# Nanobody variants against a chromo domain-containing protein

The target is a chromo domain-containing protein from *Lagenidium giganteum*.

Target sequence: MRAPPPVLDRDGNPHYHVEAIVDARWKKGDLELQVKWLGYLTSQNTWESAEALRRDCPDVVRACEADHPRWFARA

Starting nanobody, numbered sequentially: QVQLVETGGGLVQAGGSLRLSCVASGGTSNIVALGWFRQAPGKERDFVAGIIWSDGKTYYQDSVKGRFTISRDNAKNTVYLQMNSLKPEDTAVYYCKAFVPISPTSRLHDAVWGRGTLVTVSS

This is the structural model for those sequences.
Amino acid sequence: MRAPPPVLDRDGNPHYHVEAIVDARWKKGDLELQVKWLGYLTSQNTWESAEALRRDCPDVVRACEADHPRWFARA
Amino acid sequence: QVQLVETGGGLVQAGGSLRLSCVASGGTSNIVALGWFRQAPGKERDFVAGIIWSDGKTYYQDSVKGRFTISRDNAKNTVYLQMNSLKPEDTAVYYCKAFVPISPTSRLHDAVWGRGTLVTVSS
């Protein structure tokens, strides 16, 4: 099965659809979140900067932070 | 690094046509999508039309559907906007915008803008 292409939203921005945020890690003071992408295999998950995800997918990150506040705490 | 140059703007009477070109250079194999945006005086920059690089699917703002056509020439790394049945409210600076991955493995994007080309539609 072919990997789904991105779609443009009504503001003309491309999106791959986030299915879930499945893990987190801190890398030299930067938070990264592991993303499962809708229509992609789990082996195709990517680690994305939480800062970049918050810019592009703010609702997804907000929900993730509510569900996993300890992931976002530095310490 | 991707660079974009728009051409084809000018003055045209209402009901007329123009064809805009956006030539992409530098690192173009990574382009995910390319779009046309416009900014009328005193307004924010608004989406007009876009094309997904991998499958060629096109998207249009409702106000331009049936009048504007976005197309791509794969051989020249060029995207066109054919604008027909132009109206005075189409007057704006038109910008080409390319979307490229933040990094080779990322599914998040950065954007690159062209400098813009002015389209003036007189009544």

All structures and effects described here are computational predictions for the binding interface, not measurements.

## Gly50Leu and Ile52Ser

In the binder's CDR2, Gly50 grazes target Leu8, while Ile52 packs against target Pro6, Val7 and Leu8. Mutating both is predicted to be severely damaging, and no reliable pose emerges. Leucine may crowd a tight space while serine gives up nonpolar packing. The starting sequence remains the working design.

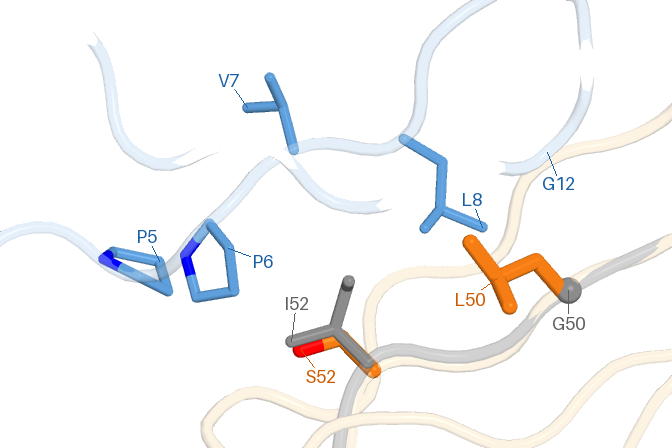
Gly50Leu and Ile52Ser, overlaid on the earlier pose near target Pro6, Val7 and Leu8, with old side chains gray, new ones orange and target residues blue. Here and below, any dashes link polar atoms that lie close in one sampled model; the text counts only contacts that most of the models share.

## Ser54Met and Phe99Leu

Ser54 in CDR2 skims target Pro5, and Phe99 in CDR3 rests on target Asn13 and Pro14. This variant is predicted to be advantageous and becomes the working design. Met54 packs on Pro5, plausibly because its longer, nonpolar side chain reaches the ring. Leu99 keeps only Pro14, but binder Lys97 now hydrogen-bonds to Asn13, and binder Leu108 and His109 gain contacts with target Tyr16. Neither mutation can be credited alone.

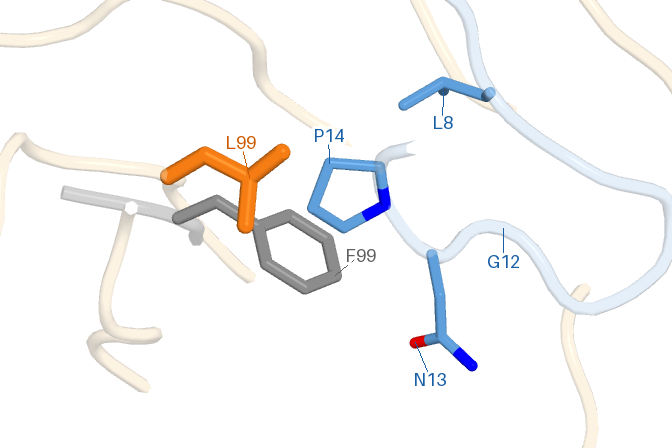
Phe99Leu beside target Asn13 and Pro14.

## Ile52Phe, Asp55Phe and Leu108Met

Binder Ile52 contacts target Pro6 and Leu8, and binder Asp55 contacts target Pro5. Leu108 in CDR3 lies against target Tyr16, Glu48, Ala52 and Leu53. The prediction is heavily damaging, with no dependable binding mode. Two new aromatic rings may overfill the CDR2 contact, although methionine could also be responsible.

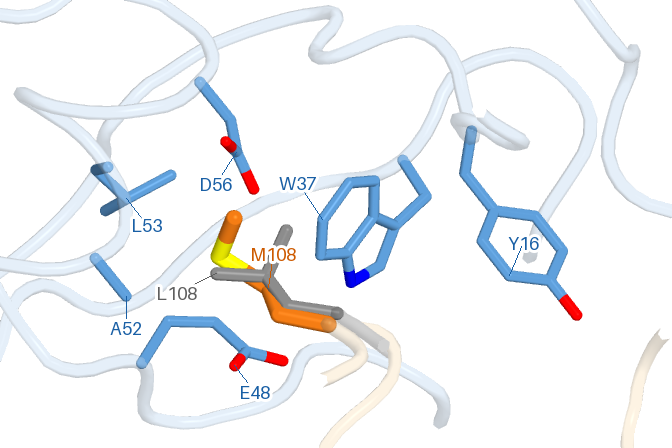
Leu108Met among target Tyr16, Glu48, Ala52 and Leu53.

## Arg107Phe and His109Met

In CDR3, Arg107 packs on target Trp37 and Tyr40, hydrogen-bonding to Tyr40 and, through its backbone, to target Glu48. His109 packs on and hydrogen-bonds to target Tyr16, and its backbone bonds to target Tyr16 and Arg55. Together the mutations are predicted to be strongly damaging. Phe107 adds target Ala3 and Thr46 but loses the Tyr40 bond, while Met109 trades Tyr16 for target Pro14. The new packing may not repay the lost hydrogen bonds in this background.

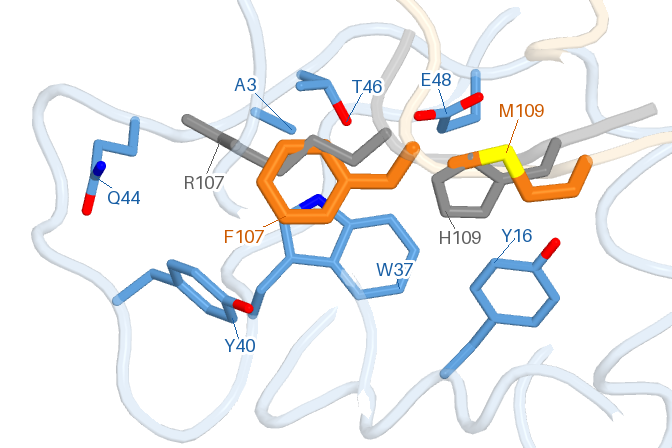
Arg107Phe and His109Met with target Tyr16, Trp37, Tyr40 and Glu48.

## Leu99Phe and Arg107Phe

Binder Leu99 touches target Pro14, and Arg107 sits against target Trp37 and Tyr40. The double mutation is predicted to be tolerated, with essentially no change, and is not adopted. Phe99 regains target Asn13, and Phe107 spreads across target Tyr16, Trp37, Tyr40 and Thr46. These gains may be offset by the lost hydrogen bonds from binder Arg107 to Tyr40 and binder Lys97 to Asn13.

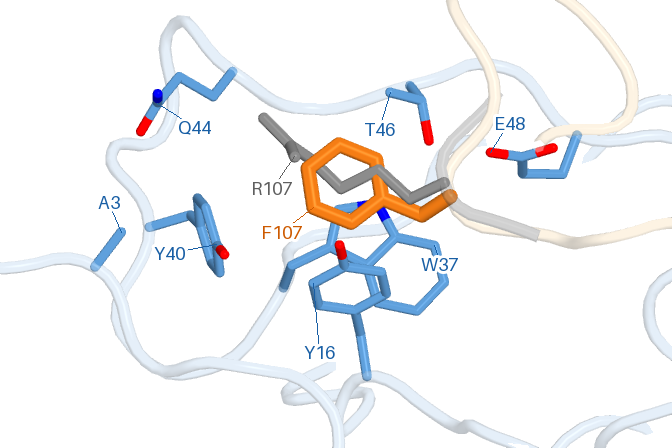
Arg107Phe near target Tyr16, Trp37, Tyr40 and Thr46.

## Thr105Asn and Arg107Phe

Thr105 in CDR3 brushes target Thr46 and Glu48, close to where Arg107 meets target Trp37 and Tyr40. A damaging effect is predicted. Asn105 makes only glancing contacts, mostly with the target's N-terminus. Phe107 packs broadly, including on target Tyr16, but binder His109 loses its packing and hydrogen bonds with that tyrosine, which may explain the decline.

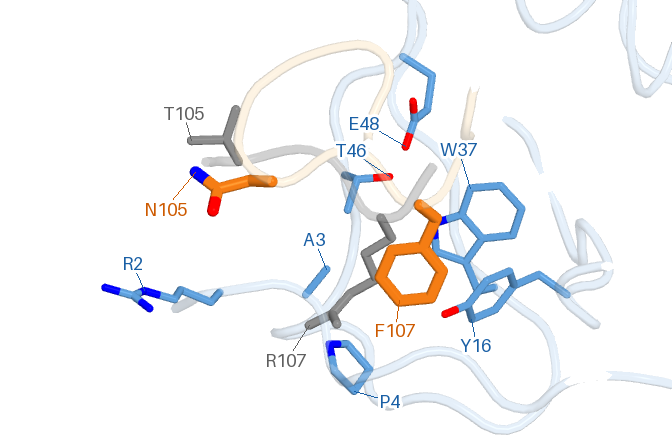
Thr105Asn and Arg107Phe near target Ala3, Tyr16, Trp37 and Thr46.

## Ser29Phe, Ile102Leu and Arg107Phe

Ser29 in CDR1 has no consistent target contact, Ile102 in CDR3 grazes target Ala52 and Arg55, and Arg107 lies on target Trp37 and Tyr40. The combination is predicted to be advantageous, and all three mutations enter the working design. Phe107 packs on target Ala3, Pro4, Trp37, Tyr40 and Thr46, while binder His109 keeps its hold on target Tyr16. A ring suits these aromatic neighbors, but earlier Phe107 variants brought no gain. Phe29 and Leu102 add no contacts, so any contribution from them is unexplained.

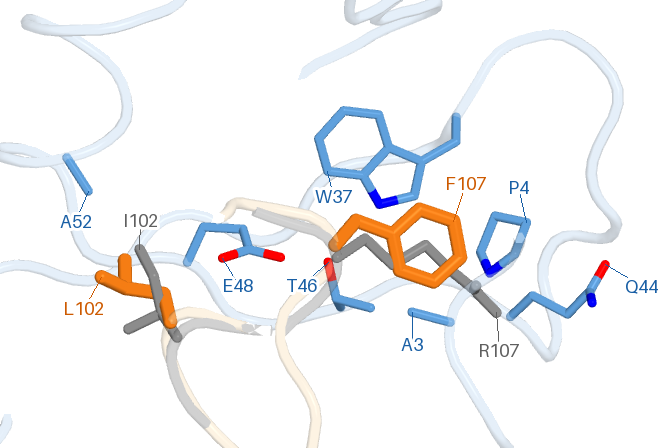
Ile102Leu and Arg107Phe with target Pro4, Trp37, Thr46 and Ala52.

## Met54Ser, Phe107Arg and His109Gln

Binder Met54 covers target Pro5, Phe107 occupies the patch around target Trp37, and His109 contacts target Pro6, Pro14 and Tyr16. This set is predicted to be highly damaging. Ser54 hardly reaches Pro5, and Arg107 packs only on Trp37 and target Tyr40. Gln109 retains Pro14 and its backbone bonds but loses the side-chain bond to Tyr16. Reduced packing at all three sites is a likely cause.

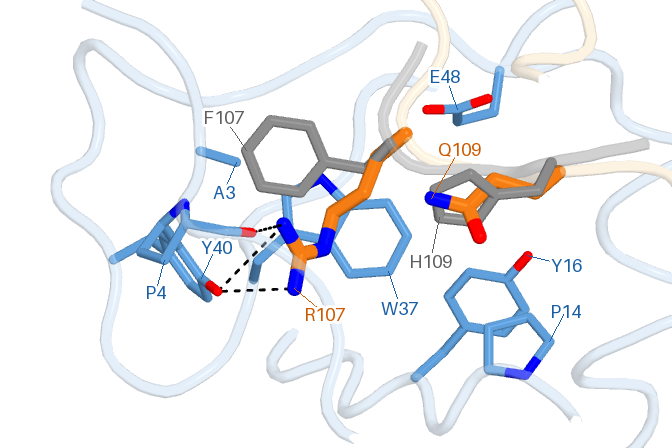
Phe107Arg and His109Gln near target Pro14, Tyr16, Trp37 and Tyr40.

## Tyr59Ala, Phe107Val and His109Leu

Tyr59 in CDR2 packs on target Leu8 and hydrogen-bonds to its backbone. Phe107 contacts target Trp37 and Tyr40, among others, and His109 engages target Tyr16. The predicted result is again very damaging. Ala59 has no stable contact, Val107 misses Tyr40, and Leu109 holds Tyr16 only through its backbone. Binder Ile52 and Met54 also leave target Pro6 and Pro5, suggesting that CDR2 loosens.

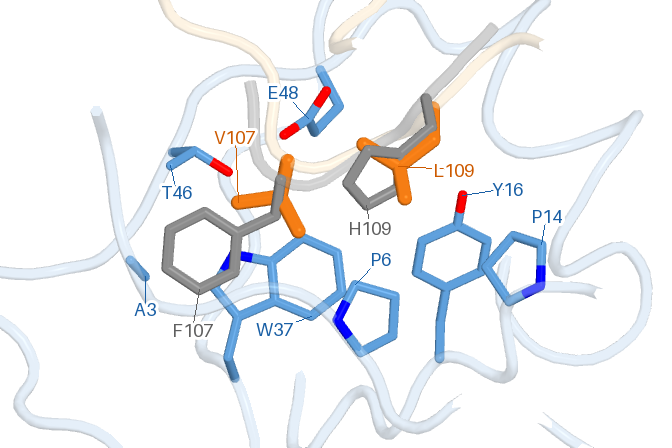
Phe107Val and His109Leu with target Pro14, Tyr16 and Trp37.

## Leu99Phe and His109Met

Binder Leu99 and His109 both touch target Pro14, and His109 also contacts target Pro6, Tyr16 and Arg55. This pair is predicted to be advantageous and is carried into the working design. Phe99 covers target Asn13 and Pro14. Met109 packs on Pro14 and Tyr16 and keeps the backbone bond to Arg55. Several hydrogen bonds disappear, but binder Ala33, Phe47 and Asp55 gain packing. Met109 fared poorly in the earlier variant with Leu99, so it may need the larger Phe99 beside it, although the backgrounds differ elsewhere too.

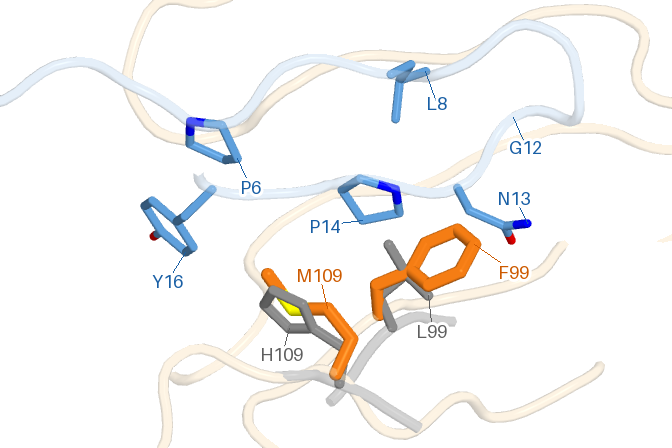
Leu99Phe and His109Met around target Asn13, Pro14 and Tyr16.

## Gly50His, Tyr59Ala and Phe107Gln

Binder Gly50 grazes target Leu8, Tyr59 packs on it, and Phe107 lies among target Tyr16, Trp37, Tyr40 and Thr46. The variant is predicted to be severely damaging and has no trustworthy pose. Removing two aromatic contacts while adding bulk at position 50 offers several possible causes.

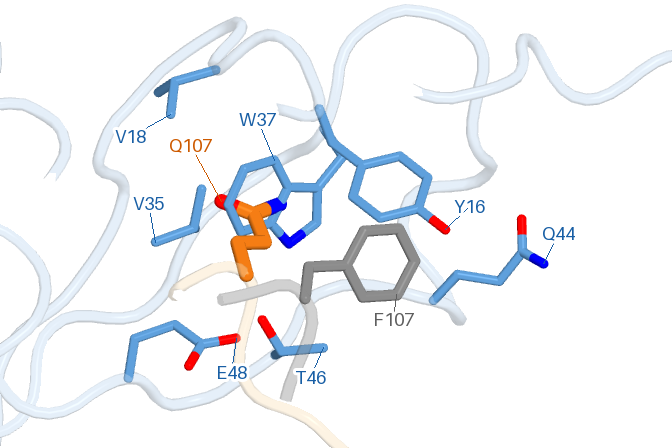
Phe107Gln, overlaid on the earlier pose near target Tyr16, Trp37 and Thr46.

## Ser106Val and Phe107Leu

In CDR3, the Ser106 side chain and the Phe107 backbone both hydrogen-bond to target Glu48, while the ring packs around target Trp37. The model predicts a strongly damaging effect. Both bonds vanish, Val106 merely brushes target Tyr16, and Leu107 retains only Trp37. Valine has no hydroxyl to offer the carboxylate, and binder Leu108 also leaves Glu48, so the loop probably loses an anchor.

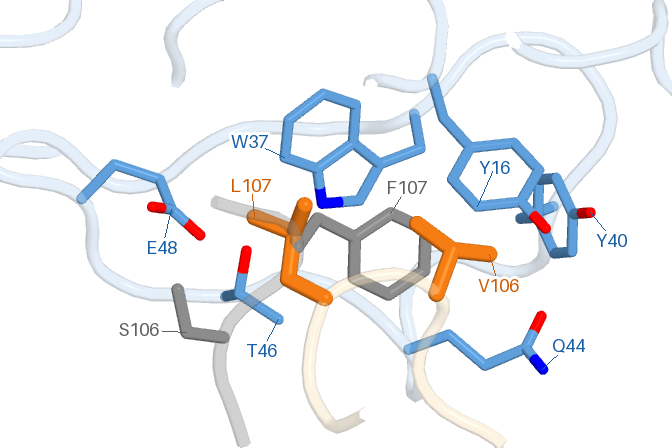
Ser106Val and Phe107Leu beside target Tyr16, Trp37 and Glu48.

## Ile52Arg and Phe99Leu

Binder Ile52 rests on target Pro6 and Leu8, and Phe99 on target Asn13 and Pro14. These mutations are predicted to be heavily damaging. Arg52 exchanges its packing for a hydrogen bond to the Pro6 backbone, and Leu99 loses Asn13. Binder Ala33, Phe37 and Phe47 separate from target Pro14, Gly12 and Leu8, respectively. A long, charged side chain probably suits this nonpolar stretch poorly.

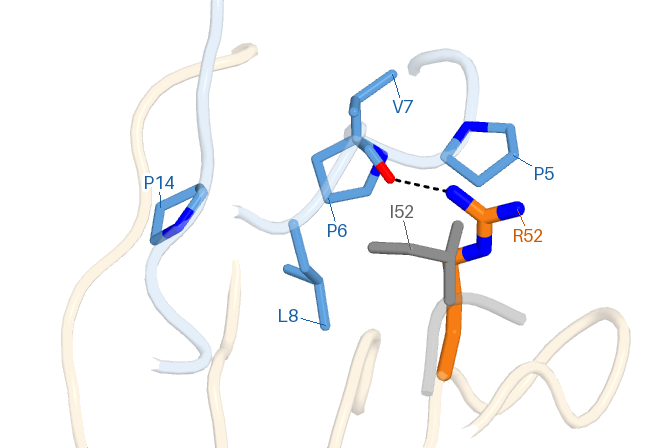
Ile52Arg near target Pro6, Val7 and Leu8.

## Asp55Glu and Phe107Asp

Binder Asp55 contacts target Pro5, and Phe107 sits against the target's aromatic residues beside Glu48. The outcome is predicted to be highly damaging, and the pose cannot be placed reliably. Aspartate would remove the ring and bring negative charge near Glu48, making it a likelier cause than the conservative change at position 55.

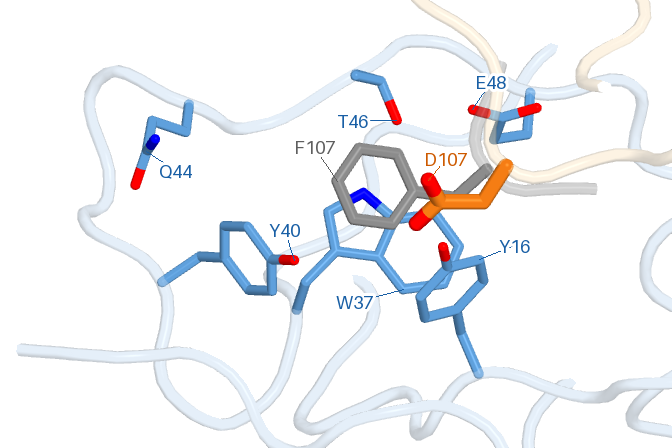
Phe107Asp with target Tyr16, Trp37, Tyr40 and Glu48.

## Val32Asp and Tyr59Phe

Val32 in CDR1 lightly touches target Pro6 and Tyr16, while Tyr59 packs on target Leu8. The pair is predicted to be very damaging. Phe59 keeps Leu8, and Asp32 still grazes Tyr16, so the contacts explain little. Placing a charge in a partly sheltered, nonpolar site may be costly.

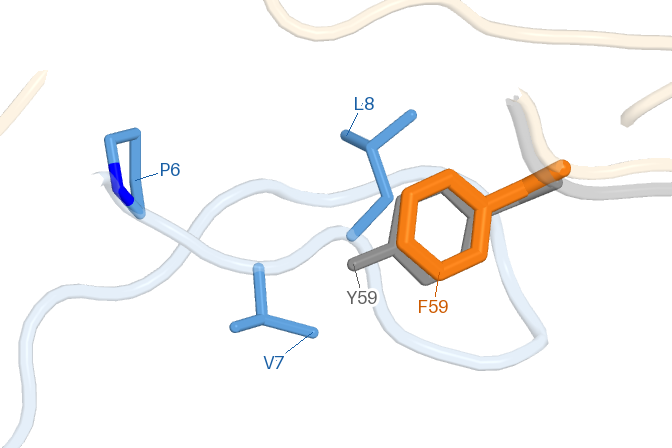
Tyr59Phe beside target Val7 and Leu8.

## Ile52Tyr and Tyr59Gly

Binder Ile52 and Tyr59 share target Leu8, with Ile52 also touching target Pro6. A strongly damaging effect is predicted. Tyr52 packs on target Pro5, Val7, Leu8 and Pro14 and hydrogen-bonds to the Val7 and Leu8 backbones, and binder Asp110 gains a salt bridge with target Arg55. However, Gly59 scarcely reaches Leu8, and binder Met54 and Asp55 both lose Pro5. The bulky tyrosine may gain its contacts by displacing its neighbors.

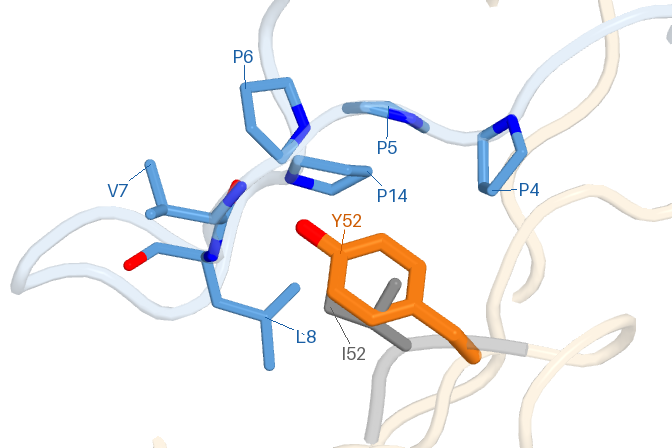
Ile52Tyr along target Pro5, Val7, Leu8 and Pro14.

## Asp55His and Tyr59Trp

Binder Asp55 lies against target Pro5, and Tyr59 against target Leu8. This variant is predicted to be damaging. His55 keeps Pro5, and Trp59 reaches target Val7 as well as Leu8, but binder Met54 loses Pro5. The larger side chains may shift CDR2 slightly out of position.

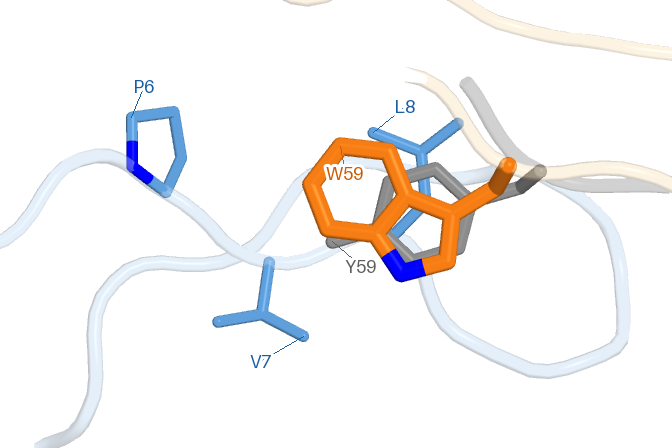
Tyr59Trp near target Val7 and Leu8.

## Phe99Leu and Ser106Asp

Binder Phe99 packs on target Asn13 and Pro14, and Ser106 hydrogen-bonds to target Glu48. The prediction is severely damaging, with no credible pose. Asp106 would replace a hydrogen-bond donor with a charge that repels Glu48, and the smaller Leu99 may compound the loss.

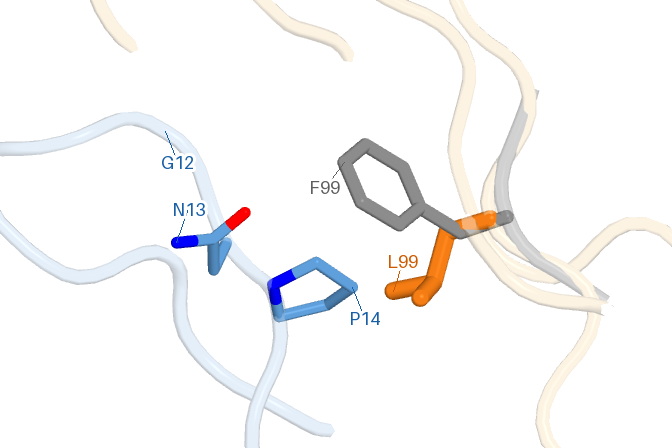
Phe99Leu, overlaid on the earlier pose beside target Asn13 and Pro14.

## The resulting design and the target's preferences

The best design carries Ser29Phe, Ser54Met, Ile102Leu, Arg107Phe and His109Met, with position 99 back at its original phenylalanine. Its interface is confidently modelled, and it is predicted to be a large improvement on the start.

Final sequence: QVQLVETGGGLVQAGGSLRLSCVASGGTFNIVALGWFRQAPGKERDFVAGIIWMDGKTYYQDSVKGRFTISRDNAKNTVYLQMNSLKPEDTAVYYCKAFVPLSPTSFLMDAVWGRGTLVTVSS

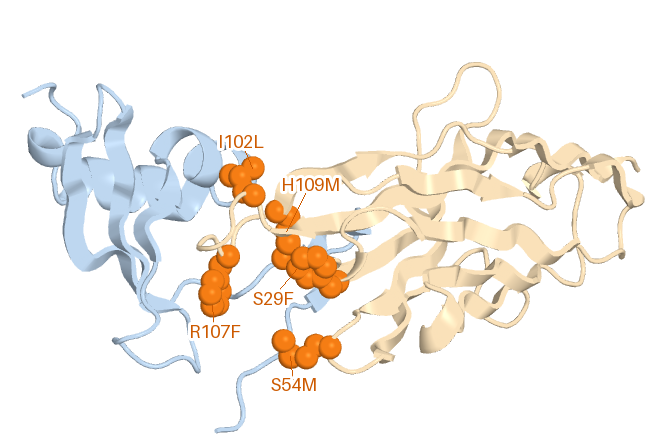
The whole final complex, with the target pale blue, the binder pale orange and side chains that differ from the start as orange spheres.

The predictions favor closely fitted, mostly nonpolar packing along the target's N-terminal stretch, although every preference is inferred from combined mutations. Binder Met54 and Asp55 cover target Pro5, Ile52 meets Pro6 and Leu8, and Tyr59 also rests on Leu8. Binder framework residues Phe37 and Phe47 contact target Gly12. Every variant that replaces Gly50, Ile52, Asp55 or Tyr59 fares worse.

In CDR3, the predictions favor Phe99 paired with Met109 around target Pro14, and an aromatic ring at position 107 against target Tyr16, Trp37 and Tyr40, though that ring's benefit depends on the accompanying mutations. Target Glu48 is best served by the Ser106 hydroxyl and the backbone of residue 107, with nonpolar Leu108 reaching the target helix at Ala52 and Leu53.

The predictions argue against acidic binder residues near target Glu48, new charge at binder positions 32 or 52, smaller side chains at 59 or 107, and bulk at 50. Additional contacts appear to help only when the neighboring residues stay well seated.